# Mutational analysis of a nanobody designed against a UspA domain-containing protein

The starting design is a 114-residue nanobody that sits across strands and neighboring helices of its target, a UspA domain-containing protein from unclassified Betaproteobacteria. All structures and binding effects described here are computed, and none is measured.

Target sequence: MKEFLVAVDGSSAALRALREAVRLAKRIPGSCLHLVHVHEQPRLPGGIATHVPAEEIEAALRRDGEAILDRAEGEVQDSGVRYTREALAGPVAQTLAGHAERTGCDAIVMGRHGMTASADFLAGSVALKVLQASKLPVMLVR

Starting design: QVQLVETGGGLVQPGGSLRLSCTASGFIFGLYEMTWYRQAPGKQRELVAVISSSGGITNYTDSVRGRFTISRDNTKNMVYLQMNSLKPEDTAVYYCNVNDRKSWGQGTQVTVSS

Modelled complex:
Amino acid sequence: MKEFLVAVDGSSAALRALREAVRLAKRIPGSCLHLVHVHEQPRLPGGIATHVPAEEIEAALRRDGEAILDRAEGEVQDSGVRYTREALAGPVAQTLAGHAERTGCDAIVMGRHGMTASADFLAGSVALKVLQASKLPVMLVR
Amino acid sequence: QVQLVETGGGLVQPGGSLRLSCTASGFIFGLYEMTWYRQAPGKQRELVAVISSSGGITNYTDSVRGRFTISRDNTKNMVYLQMNSLKPEDTAVYYCNVNDRKSWGQGTQVTVSS
């Protein structure tokens, strides 16, 4: 077990999950962390998208994703752990699960996205959807 | 509408080479992971190769690793599959696809025969 997908979204929960992944990867010679941000496709009412050039949408999503990945990279770059970074568009859970499988990851690491003390579930809706979509081990970090 | 058009297939002898192309439209190409699949007669469609949105991450099914190379050109909305050292077992219809889409093109036939 050497290849870990780490889902990042700019939240403190995702950064805690990444720090735990770094700690674990330091104990595994030859391991690699794959930092992945998924661009949630914008949902625009009634054809508003037809008035915005695709190039502008792409540029905005790239800037946002790069900022998220830059912050995440700050947790890894001086650790001695090997890593990659990518941003992809699509449905968040399906994209995370599919990318992990197709690129040969052994596990997915993610935070509890927005879980509160009063929540009825141990994990947020994205985390539950990843558990349903993926055959890989999923580590949920508090 | 998502449209995917595969070209570049043909008849080739074992050991030969082909380069497949896929033109994509109907989505913001540069943001998506792209794949090649293949389907031999009577077989299920199988993953051949994957390339990340930036092109920085690739992976291959074991039977083609070292012989096939996936690449992309985000300025032209194209993905490619360079196939070297072709074998009869590579005979199939080849399809490109976008990660979570159910839309498929017609594919392009690759036939490797002596």

Residues are numbered sequentially along each chain, without an antibody numbering scheme. In CDR1, binder I28 and L31 lie against the target helix bearing E58, while binder E33 reaches target H99 and R102. CDR2 presents three serines to target E86 and extends toward target T103. Each candidate mutates the best binder so far, called the reference, and is compared with it.

1. L31R produces much weaker predicted binding. In the reference, this CDR1 leucine rests against target E58, R62 and A89 and forms a backbone-to-backbone hydrogen bond with A89. The candidate cannot be placed reliably, but replacing a nonpolar side chain with a positive one beside target R62 is a plausible cause.

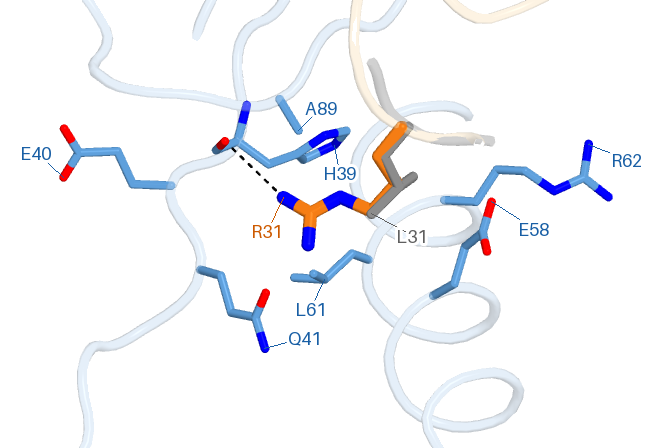
L31R with the old side chain in gray, the new one in orange and target residues, including E58, R62 and A89, in blue. In every panel, a dashed line is a polar contact in that particular model; some don't hold up in repeat predictions, and the text doesn't count them.

2. With Y32F/S52G/G56S, the binder is predicted to outperform the reference. In CDR1, F32 keeps the ring contact with target A89 without the hydroxyl. In CDR2, G52 gives up a hydrogen bond to target E86, and position 56 still only grazes that residue. Binder S53 gains a backbone hydrogen bond to target E86 and binder E33 gains contact with target L88, although binder I57 leaves target T103. The loops may settle better against the strand, but no single mutation can be credited. All three are carried forward.

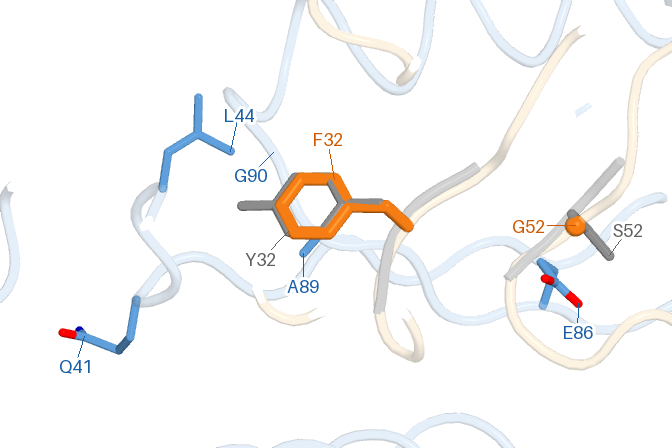
Y32F and S52G with target L44, E86, A89 and G90.

3. F27I/G52E/N99D is expected to make the binder far less potent. The original residues make only glancing contacts: binder F27 with target L44 and P45, binder G52 with target E86, and binder N99 with target R102. No dependable binding mode emerges. Repulsion between the new glutamate and target E86 is possible, but cannot be separated from the other changes.

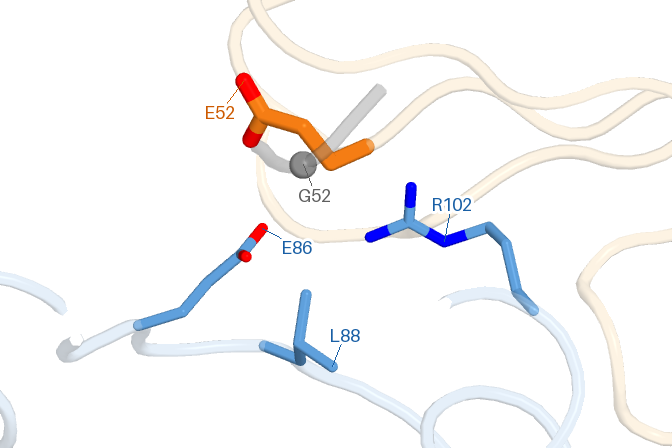
G52E with target E86, L88 and R102.

4. What F27Y/L31N/I57Q produces is a large drop in predicted affinity. It adds a hydroxyl at the edge of the interface and puts polar amides in place of two nonpolar side chains, binder L31 against target E58 and A89, and binder I57 against target T84. Lost hydrophobic packing may be responsible, although the modelled complex is too uncertain to show it.

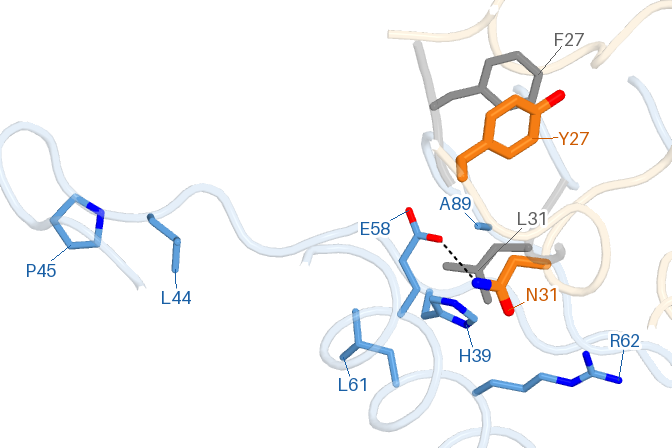
L31N and F27Y with target L44, P45, E58, R62 and A89.

5. Carrying I57L, the binder falls far below the reference in predicted binding. The CDR2 leucine still lies against target T84 and also reaches target E86, so the contacts do not explain the loss. The beta-branched shape of isoleucine may support the local backbone better.

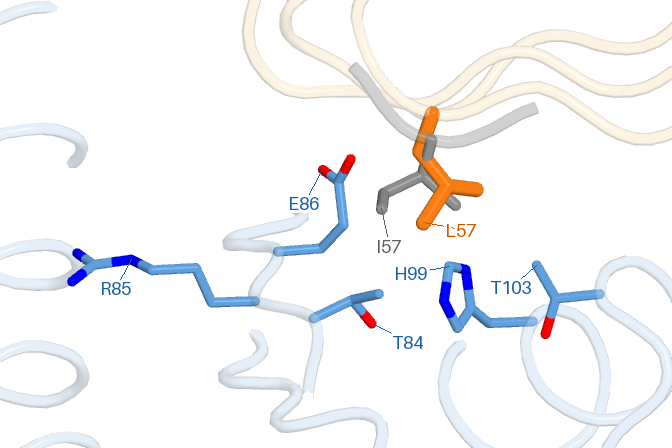
I57L with target T84, E86 and T103.

6. F32Y/E33P/I57V is predicted to leave the binder much less potent. Binder position 32 regains its hydroxyl, and position 57 shortens beside target T84. Proline removes the carboxylate through which binder E33 hydrogen-bonds to target H99 and pairs with target R102, and it also constrains the backbone. That is the most drastic change chemically, but with three mutations and no reliable placement, its role is an inference.

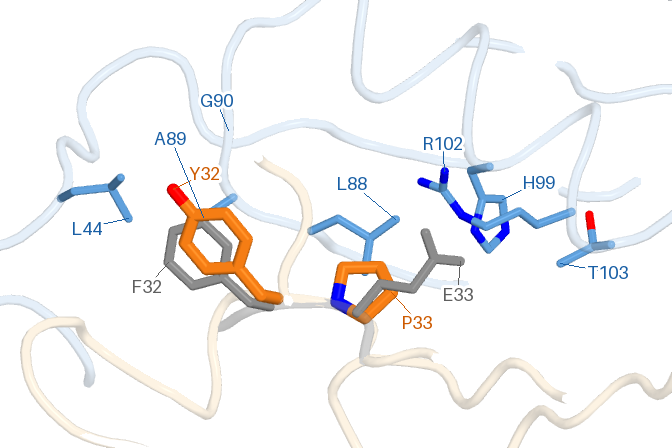
F32Y and E33P overlaid on the reference pose, with target L88, A89, H99 and R102.

7. G26V/T35I/G52S yields much weaker computed binding. In the reference, binder G26 only brushes target L44 and P45, binder T35 target R102, and binder G52 target E86. These light contacts do not account for the result, and the candidate has no well-defined pose. Added bulk or the loss of two flexible glycines may disturb the loops.

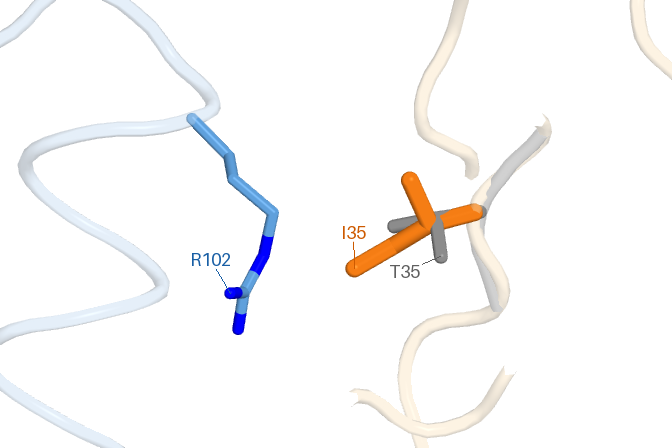
T35I overlaid on the reference pose, with target R102.

8. The I57V/N59A/N99R binder is predicted to underperform the reference by a wide margin. Binder N59 hydrogen-bonds to the backbone of target R102 and rests on target T103, and alanine lacks the amide for that bond. Valine trims the side chain facing target T84, while the CDR3 arginine could be repelled by target R102. Any of these may contribute, as the new arrangement is unresolved.

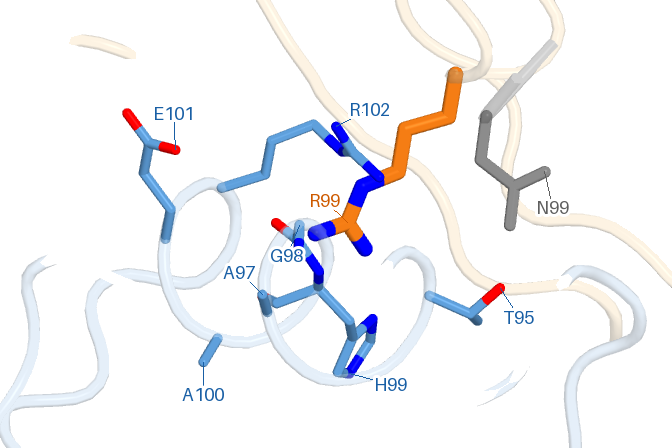
N99R overlaid on the reference pose, with target T95, H99 and R102.

9. S53V is expected to render the binder less potent. The CDR2 serine hydrogen-bonds to target E86 and to the backbone of target A87. Valine retains only the bond from its own backbone to target E86, and it touches target L88 while binder E33 loses that contact. The new nonpolar contact apparently does not make up for the hydroxyl.

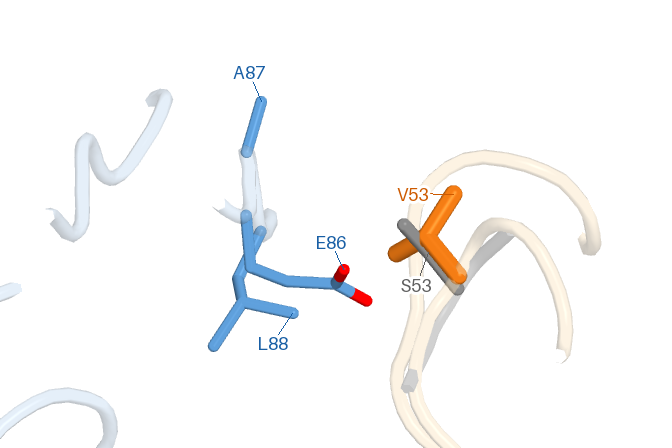
S53V with target E86, A87 and L88.

10. S54Y produces tighter predicted binding. In the reference, this CDR2 serine scarcely reaches target E86. Tyrosine lies against target R62, E86 and A87 and hydrogen-bonds to target E66. Its ring and polar tip seem suited to spanning the space between strand and helix. The mutation is carried forward.

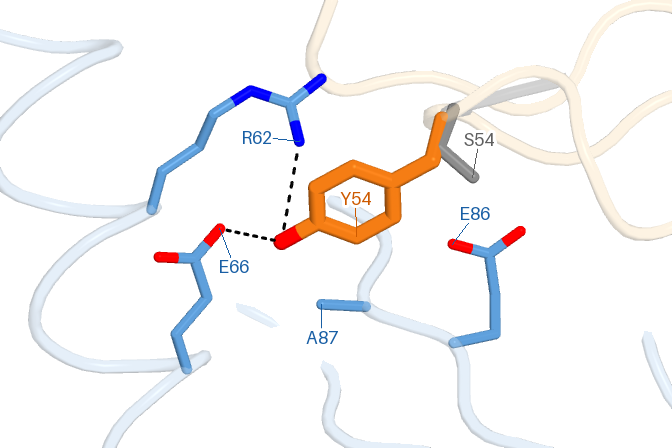
S54Y with target R62, E66, E86 and A87.

11. With I28E, the binder trails far behind the reference in modelled affinity. The CDR1 isoleucine nestles against A54, I57 and E58 of the target helix. No trustworthy pose is found for glutamate, which probably suits this partly nonpolar patch poorly and brings a like charge toward target E58.

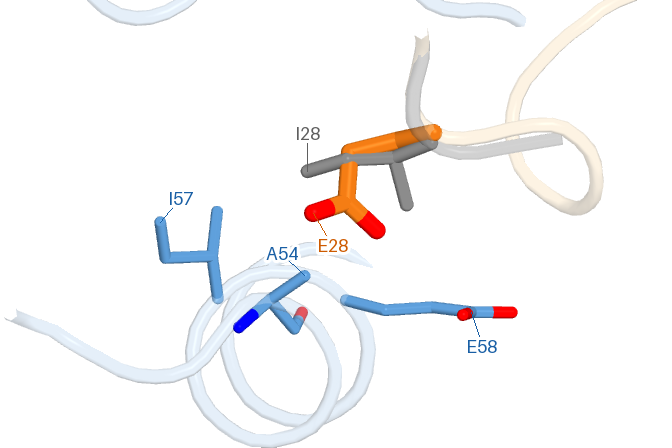
I28E overlaid on the reference pose, with target A54, I57 and E58.

12. N59G is predicted to make the binder far less potent. Glycine removes the CDR2 side chain that bonds to the backbone of target R102 and contacts target T103. The candidate has no clear placement, consistent with the asparagine anchoring this side of the interface.

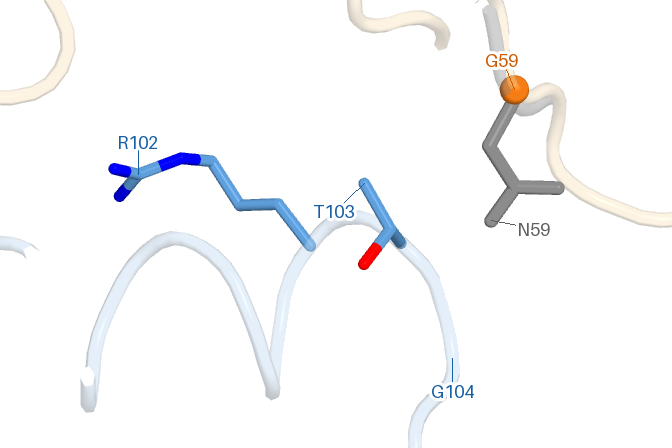
N59G overlaid on the reference pose, with target R102, T103 and G104.

13. What N59Q produces is a steep fall in computed affinity. Glutamine keeps the amide but extends it by one methylene, and the complex is again poorly defined. The hydrogen bond to the backbone of target R102 may require the particular reach of asparagine.

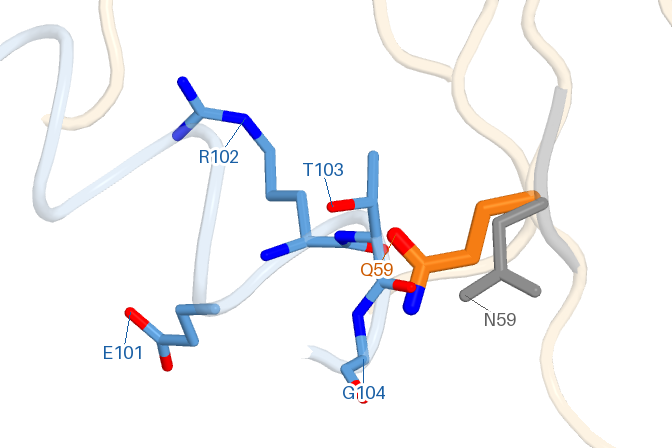
N59Q overlaid on the reference pose, with target E101, R102 and T103.

14. With L31R applied to the current reference, the binder is predicted to perform far worse. Arginine keeps the backbone bond to target A89 but gives up leucine's packing against target E58, L61 and A89. It instead hydrogen-bonds to target H39 and lies against the like-charged target R62. Binder I28 loses contact with target I57, and binder G30 loses its backbone bond to target R62. Repulsion and a loosened CDR1 plausibly outweigh new packing at target T84, R102 and T103.

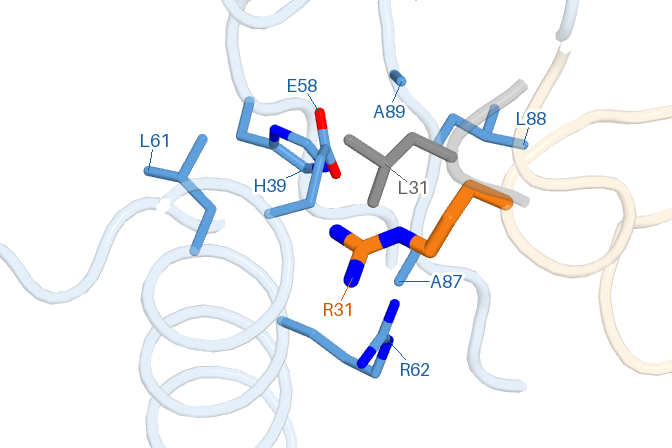
L31R with target H39, E58, L61, R62 and A89.

15. E33D is expected to leave the binder much less potent. The CDR1 glutamate lies on target L88, hydrogen-bonds to target H99 and forms a salt bridge with target R102. Aspartate keeps the charge, yet gives no reliable pose. Being one methylene shorter, it may fail to reach these partners together.

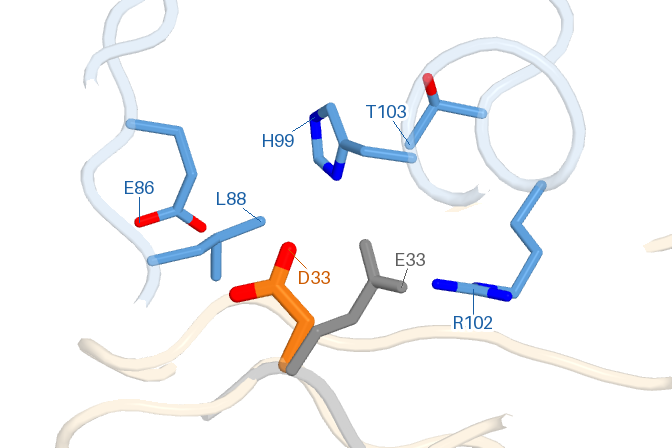
E33D overlaid on the reference pose, with target L88, H99 and R102.

16. I28V/E33R/I57F gives much weaker predicted binding. Valine offers less surface to the target helix around E58, phenylalanine adds bulk beside target T84, and arginine reverses the charge facing target R102. The reversal is a likely contributor, but the binding mode is uncertain and the three effects cannot be separated.

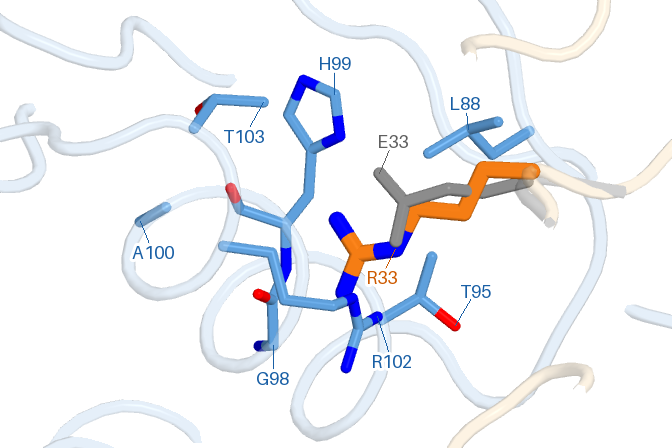
E33R overlaid on the reference pose, with target L88, H99 and R102.

17. The R101S binder is predicted to outperform the reference. Neither arginine nor serine makes a persistent target contact at this CDR3 position, so direct contacts do not explain the gain. Removing a positive charge may help the adjacent binder D100 engage target R102, or may alter the shape of the loop. The mutation is carried forward.

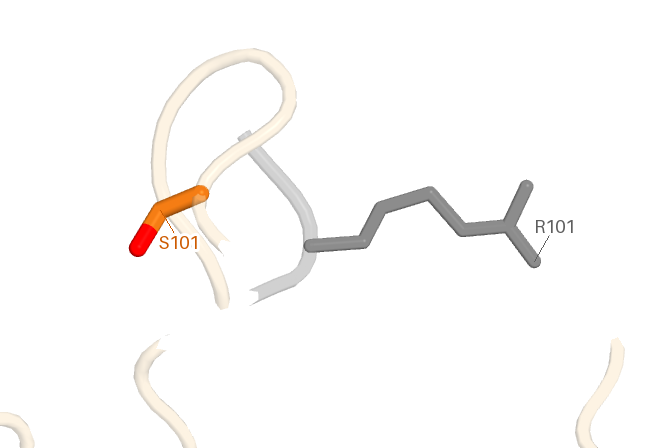
R101S, with no target residue close enough to be drawn.

18. L31S is predicted to render the binder far less potent. Serine preserves the backbone bond to target A89 and adds a hydrogen bond to target E58, but loses leucine's packing against target E58, L61 and A89. Binder I28 exchanges target A54 and I57 for target E55, and binder S53 gains a bond to target R62. The added polar contacts appear to be a poor substitute for nonpolar packing.

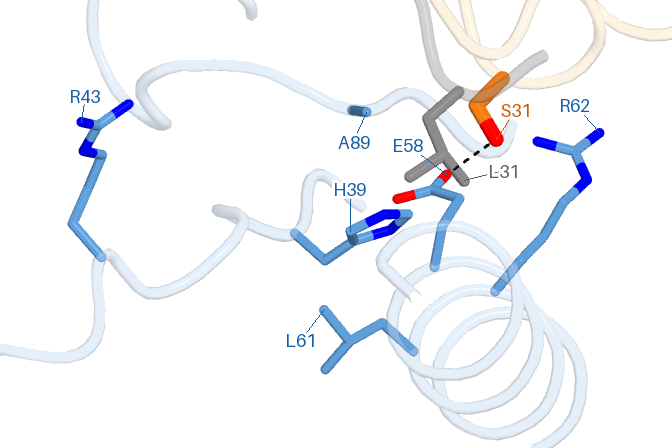
L31S with target E58, L61, R62 and A89.

The best design overall is candidate 17, which carries Y32F/S52G/S54Y/G56S/R101S. It is predicted to bind far better than the starting design, and its interface is modelled with confidence.

Final design: QVQLVETGGGLVQPGGSLRLSCTASGFIFGLFEMTWYRQAPGKQRELVAVIGSYGSITNYTDSVRGRFTISRDNTKNMVYLQMNSLKPEDTAVYYCNVNDSKSWGQGTQVTVSS

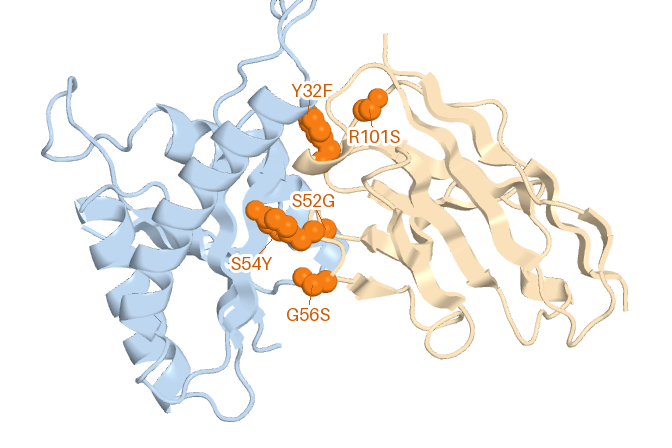
The final complex, with the target in pale blue, the binder in pale orange and the side chains that differ from the start as orange spheres.

Against this target, the predictions favor nonpolar CDR1 side chains: binder I28 on target A54, I57 and E58, binder L31 on target E58, L61 and A89, and an aromatic ring at binder position 32 on target A89. Along the target strand, they favor a serine at binder position 53 bonding to target E86 and A87, and an isoleucine at binder position 57 on target T84. A tyrosine at binder position 54 reaches across to target R62 and E66.

Target R102 is a focus of the final interface. It forms salt bridges with binder E33 and D100, contacts binder L47 and V50, and hydrogen-bonds through its backbone to binder N59. Away from direct contact, serine is preferred to arginine at binder position 101.

The predictions disfavor charged or small polar replacements for binder L31, an acid at position 28 and loss of the hydroxyl at position 53. They also favor keeping side-chain length and branching at binder positions 33, 57 and 59, since even the conservative E33D, I57L and N59Q each bring a large loss in predicted binding.